The starting design is a nanobody, modelled against the bacterial addiction module toxin RelE with all three CDR loops and part of its framework on the target. The structures and outcomes here are all computed, and none is a measurement.

Target: MTGEFTIEYVELPNGRTPAREFVDSLDDKAAARIDAFIDRLRIYGNRMQGKFVKKLTEDIFELRVKQFDRVFRVLFFYQPGMLVVITSGFQKKTEQTPPGEITRAEQLRKLWVKYRNRYTGSQKERESILKELDL

Starting binder: QWQLVESGGGLVQAGGSLRLSCTASGFIVSIYAIGWYRQTAGNEREWVAFIFSNGVIIYADSVKGRFTISRDNAKNTVYLQMNSLKPEDTAVYYCATQVLEADVFKDYWGQGTPVTVSS

Predicted complex (target, then binder):
């Protein structure tokens, strides 16, 4: 029996979740389409067809979603144990992925990695972790 | 105070070369993604090249093969080597970084260094 991937979303110290906020800002059809592709990523992970997933940096990948003439991207990274961690999403308006989106994803990845190894029950602890990440 | 200061701009003939420098103070350049943008009159800034903290580099299609970004950690400086320059490369060049501060992404920009490529 092939195992499925776990999907996590990066959460900011204040509880906001950038990728969920992006999807929630879209109309119902676009949101449903993106959620369907994330579910495919959960099922297939690194076995998804290359036309739907592109490696942007050593750590950051993009999930490629189209809905009519609109093009969306969801950025994520892998972790050991069949885990996909989604950092952010955006609507693509140019041929190349904007480096600002990749920069944001890398910052969110760094936050997630640091936060995973710390107790996160208080706001002050979360702020201390952000300071350690030079954020 | 975090600062980025560009230098190295000037007037150059088409086909020529120019090296831009972006020196950071207040932070260590290698921990962040540092990028070059350019802006022509009446247009929005467009990205040109980025170097990420892990060393990954990306270029805009318009400059691939002609421009090279690099980083010198000892000098806390990022460079943009511009070769085979064309008149359409005429712009003000900026370096920039984006940082997640608490719950807000904040942009830091240099003041810009103008580049003019004459035919």

Numbering runs sequentially along each chain, with no antibody scheme. Most of the interface follows one target helix and the loop leading into it. Binder W47, Y59 and D61 meet target Q96 in that loop, and binder W47, F50 and I58 gather around target P99, where the helix begins. Farther along, CDR1 reaches target T103 and K110, while CDR3 covers target R104, Q107, L108 and L111. Each round edits the binder and compares it with the reference, the best design so far.

Round 1 tries Y32H. Due to this edit, the predicted interaction is undermined. In the reference, Y32 in CDR1 only grazes target Q107, yet the histidine variant cannot be placed with confidence. So light a contact does not explain the loss, though the tyrosine may help support its own loop.

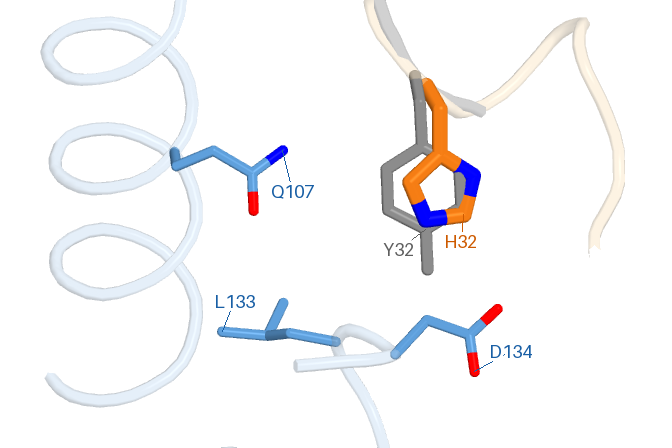
Y32H laid onto the reference pose near target Q107, L133 and D134, with the old side chain gray, the new one orange and target residues blue. Here and below, any dashes link polar atoms that lie close in one sampled model; a bond that most other predictions lack is treated as absent in the text.

Round 2 tries L100V, and the prediction is that it weakens binding. L100 in CDR3 rests against target L111 and hydrogen bonds through its backbone to target Q107. With valine, the pose becomes uncertain. Valine is shorter and branches closer to the backbone, so it may fit this hydrophobic spot less well.

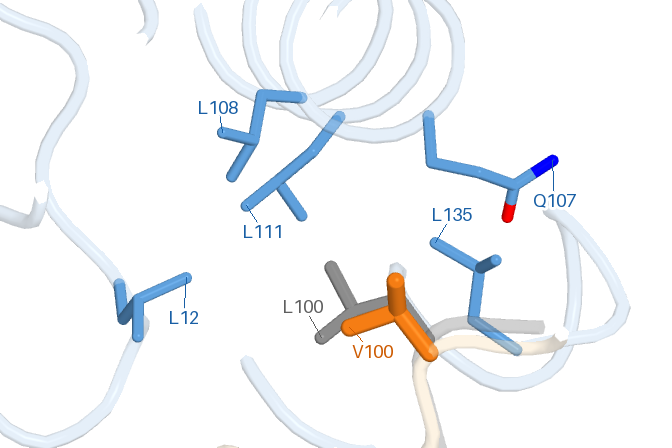
L100V overlaid on the reference pose, among target L12, Q107, L108 and L111.

Swap in Q98Y/E101V for round 3 and the design ends up a weaker predicted binder, with no dependable pose. Binder Q98 lies against target R104 and hydrogen bonds to it, while binder E101 has no lasting contact. A bulky ring might disrupt the glutamine's pairing, but either CDR3 edit could be responsible.

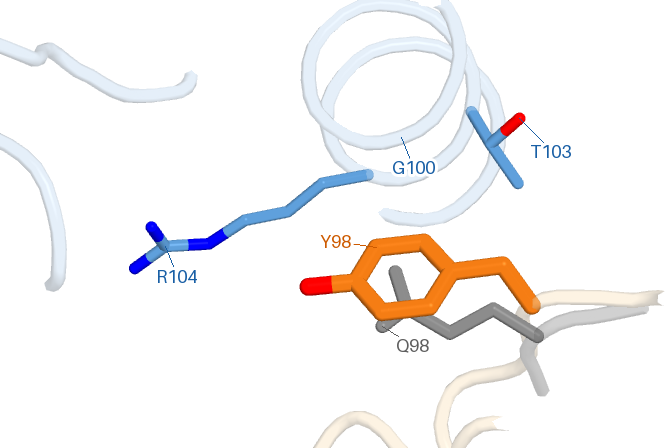
Q98Y beside target G100, T103 and R104.

Round 4 builds A33P/E101D from the reference. Toward the target, it is computed to be the weaker binder. A33 in CDR1 sits against target T103, and the variant's own contacts are unclear. Proline restricts the backbone and removes an amide hydrogen, which could distort CDR1, though the shorter acid at binder position 101 may also matter.

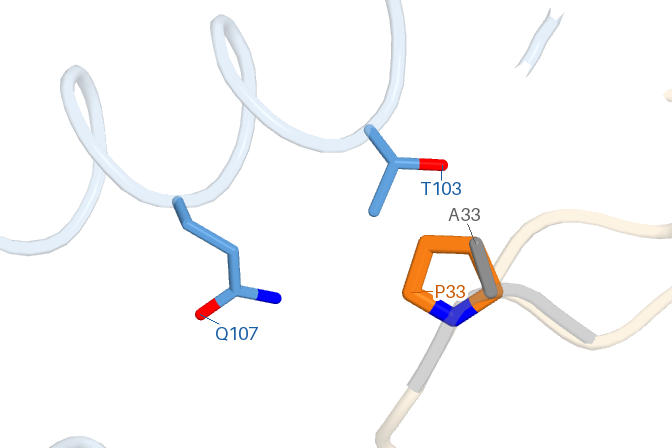
A33P beside target T103 and Q107.

In round 5, L100W undermines the modelled interaction. The leucine's packing on target L111 gives way to an uncertain placement. Tryptophan is hydrophobic too, but much larger. Since the smaller valine also loses, shape seems to count for more here than greasiness alone.

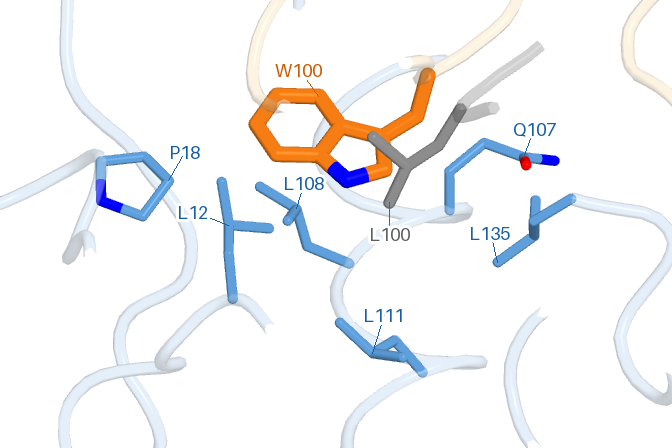
L100W laid onto the reference pose, with target L12, P18, Q107, L108 and L111.

Round 6 pairs F52L/L100F, and the expectation is that binding weakens. The edits remove a CDR2 ring that rests on target I102 and add one where the binder meets target L111. No reliable pose emerges. The result fits a preference for leucine at binder position 100, without separating that from the loss of F52.

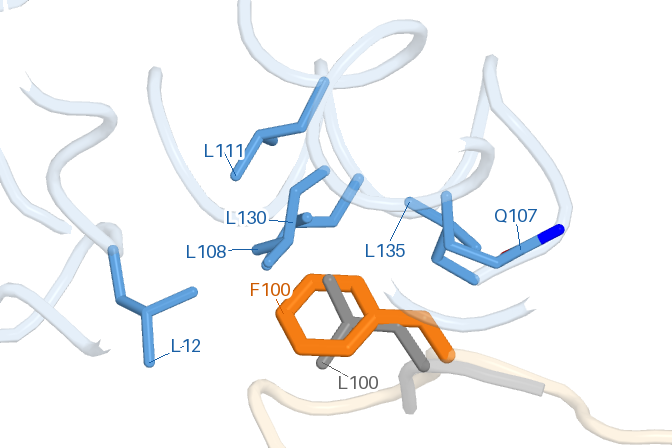
L100F overlaid on the reference pose, near target L12, Q107, L108 and L111.

Swap in F50W for round 7 and predicted binding ends up weaker. F50 in CDR2 lies against target P99, and aromatic rings often pair well with proline. Tryptophan keeps the aromatic character but leaves the pose unsettled, perhaps because its double ring fits poorly among the binder side chains around that proline.

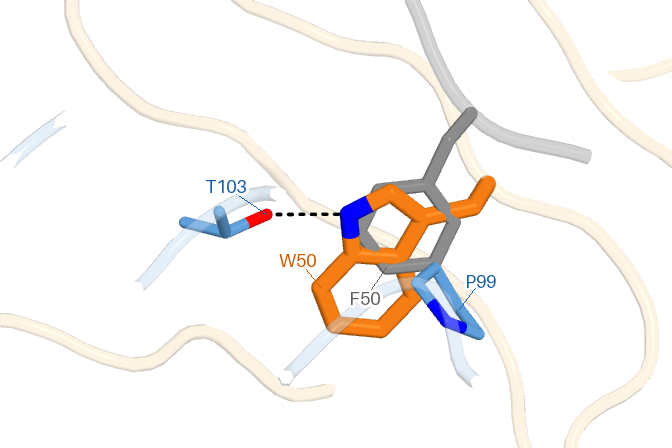
F50W next to target P99 and T103.

The round 8 variant carries A33V/E101Y, and it is the weaker binder in the prediction. Its placement is too uncertain to read contacts from. Valine may crowd target T103 where alanine fits, but both edits tried at binder position 33 come with a change at 101, so the cause stays open.

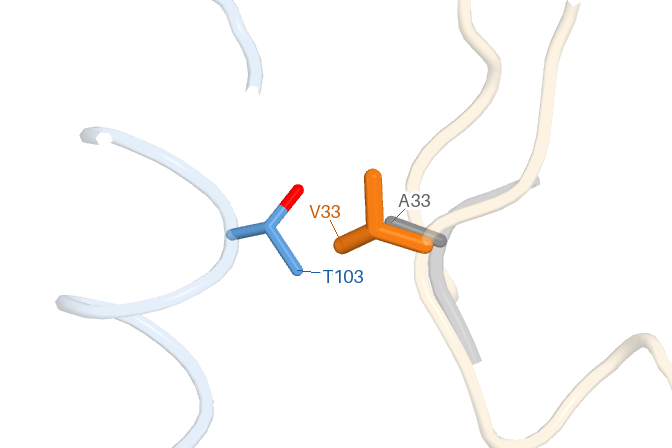
A33V laid onto the reference pose beside target T103.

Round 9 brings I31L/D103N, and due to the pair, the computed interaction suffers. In the reference, the backbone of binder I31 hydrogen bonds to target K110, and binder D103 leans on target N14. One edit reshapes a hydrophobic side chain and the other removes a charge. Without a trustworthy pose, neither can be singled out.

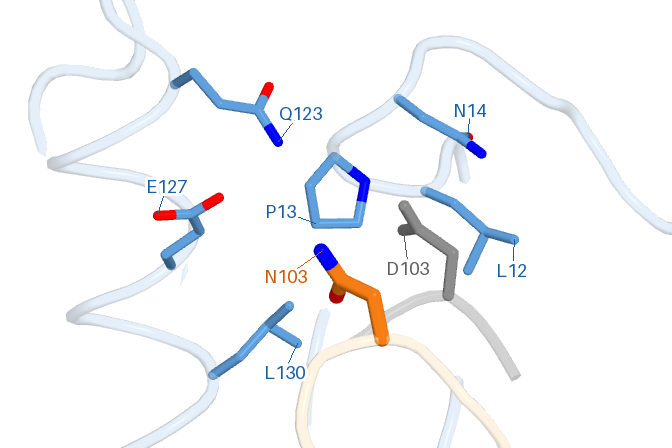
D103N overlaid on the reference pose, near target L12, P13 and N14.

Round 10 tries N54Y/I58T, which is expected to weaken binding. Binder N54 only brushes target E58, D59 and E106, while binder I58 touches target P99. The variant finds no clear placement. Added bulk by the acidic patch or less hydrophobic cover on the proline could each account for that.

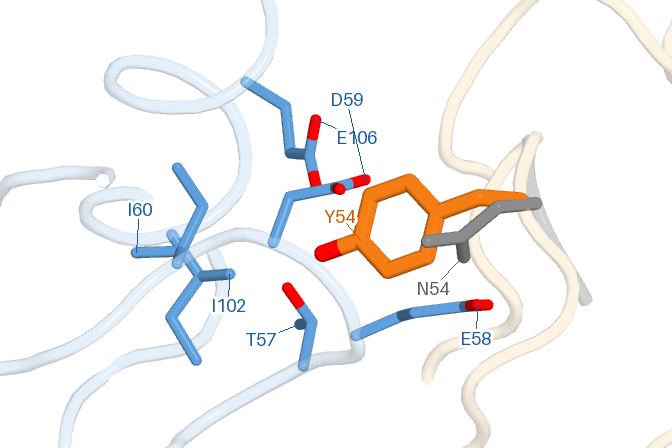
N54Y laid onto the reference pose, by target T57, E58, D59 and E106.

Put in F50L for round 11 and the nanobody ends up a weaker predicted binder. The ring against target P99 is gone, and the pose is in doubt. With both leucine and tryptophan falling short, the site appears to suit the size and flat face of phenylalanine. The starting design is still the reference.

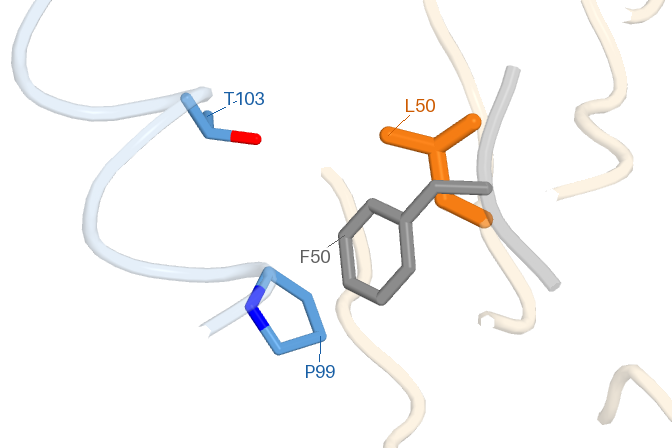
F50L next to target P99 and T103.

Round 12 builds I31D from the reference. Toward the target, it is predicted to be a far stronger binder, and it becomes the new reference. This CDR1 position keeps its backbone hydrogen bond to target K110. Elsewhere, binder L100 gains packing on target L12, and binder I58 loses its contact with target P99.

These shifts alone hardly explain so large a gain. A plausible reading is that a small, negatively charged side chain suits the neighborhood of a positive lysine better than isoleucine does, although no direct salt bridge is seen.

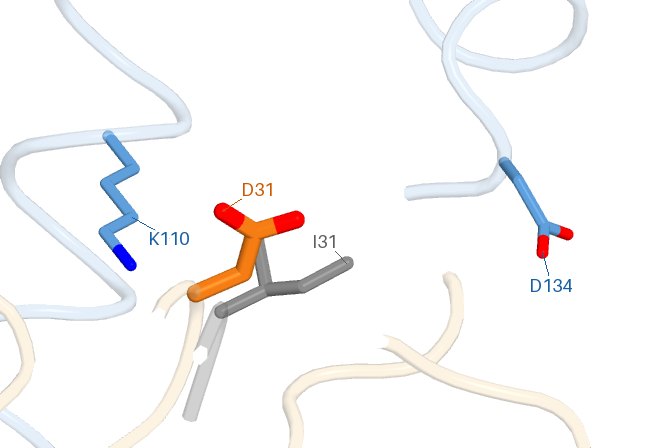
I31D with target K110 and D134.

Round 13 adds V56T on top of I31D. Due to this edit, the predicted interaction is reinforced, and it is carried forward. Both the old and new CDR2 side chains rest on T57 in a target loop. Threonine has nearly the shape of valine with a hydroxyl in place of a methyl, so it probably preserves the fit while better suiting a polar surface.

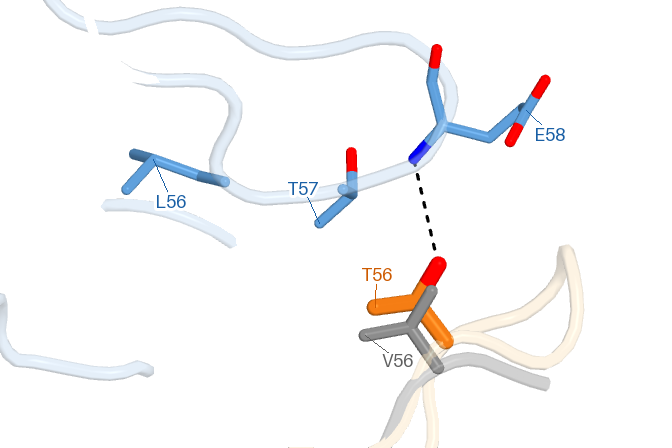
V56T beside target L56, T57 and E58.

Round 14 tries N54S/A102G, and the prediction is that binding strengthens, so both edits join the reference. Binder S54 still skims target T57 and E58, but no longer reaches target D59 or E106. In CDR3, G102 keeps a faint touch on target P13 and adds one on target D134.

Binder D103 also comes close to target D134, a meeting of like charges that would normally cost something. The contacts therefore offer no clear explanation. A smaller side chain by the acidic loop or a more flexible CDR3 might help, but neither edit is tested alone.

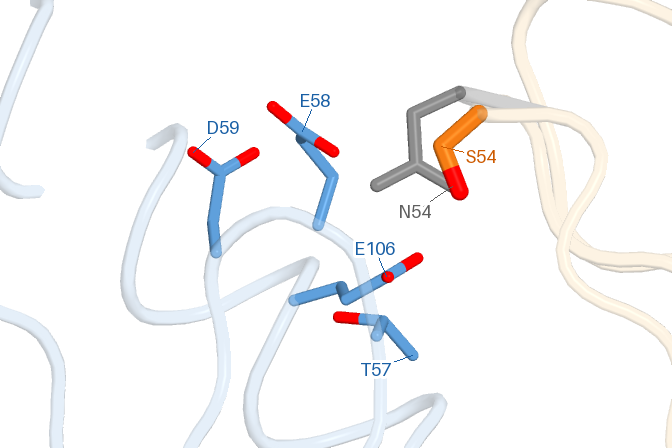
N54S with target T57, E58, D59 and E106.

Swap in F50P for round 15 and the design ends up with weaker computed binding, so the reference stays. The new proline still touches target P99, while binder D103 loses its packing on target P13. Proline offers no broad aromatic face and may strain the backbone. As with tryptophan and leucine, the likely lesson is that phenylalanine fits this spot particularly well.

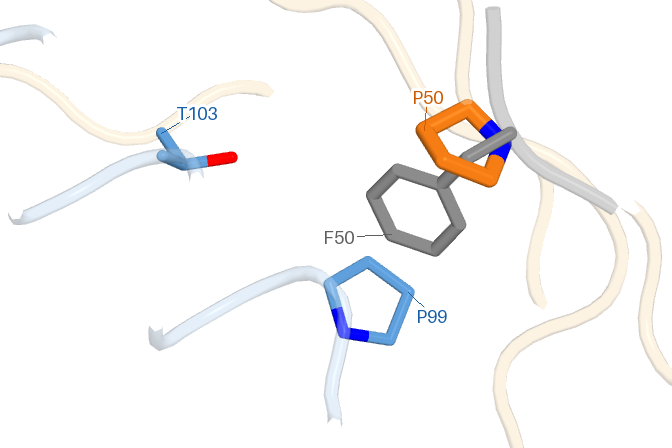
F50P next to target P99 and T103.

Round 16 builds S54F/D103E from the reference. It is predicted to be a far weaker binder, and neither edit is kept. Binder F54 now presses on target E58, which serine only skimmed. Binder E103 packs against target L12 and N14 and hydrogen bonds to N14, but gives up the aspartate's contact with target P13 and its bond to the N14 backbone.

The close approach to target D134 disappears too, evidently without making up the difference. Covering a charged glutamate with a hydrophobic ring could be costly, as could lengthening an acid that fitted its target loop. Their shares cannot be separated.

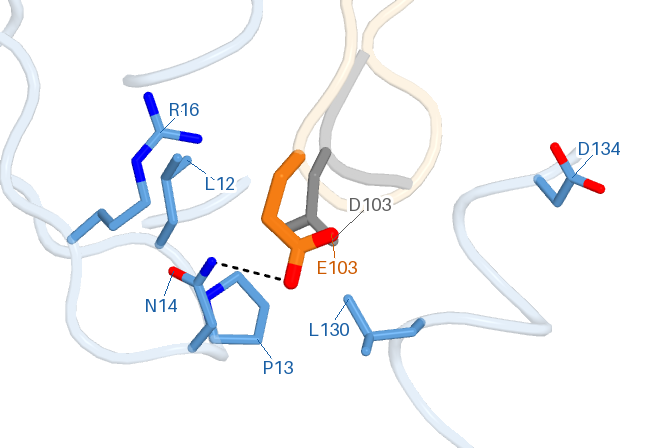
D103E among target L12, P13, N14, R16 and D134.

The best design overall is the round 14 variant, which carries I31D/N54S/V56T/A102G. It has a confidently modelled interface and ranks far above the start in predicted binding.

Final binder: QWQLVESGGGLVQAGGSLRLSCTASGFIVSDYAIGWYRQTAGNEREWVAFIFSSGTIIYADSVKGRFTISRDNAKNTVYLQMNSLKPEDTAVYYCATQVLEGDVFKDYWGQGTPVTVSS

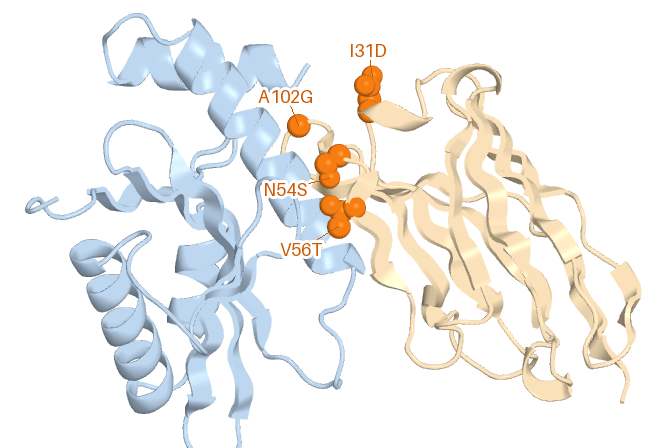
The whole final complex, with the target pale blue, the binder pale orange and the side chains that differ from the start as orange spheres.

For this target, the predictions favor closely fitted hydrophobic side chains along the helix. The best evidence is for phenylalanine at binder position 50, against target P99, and leucine at binder position 100, against target L12 and L111. In the final model, binder W47, F52 and I58 also touch that proline, and binder F105 covers target R104, Q107 and L108. Hydrogen bonds complete the interface, from binder Y59 and D61 to target Q96, binder Q98 to target R104, and binder D103 to the backbone of target N14.

Around that core, the predictions favor small or polar binder residues: above all aspartate at 31 near target K110, along with threonine at 56 against target T57, and serine at 54 together with glycine at 102. They argue for keeping binder Y32 and against resizing F50 or L100 in either direction. More tentatively, since the evidence comes from paired edits, they suggest avoiding aromatic rings at binder position 54 and leaving binder A33, Q98 and D103 as they are.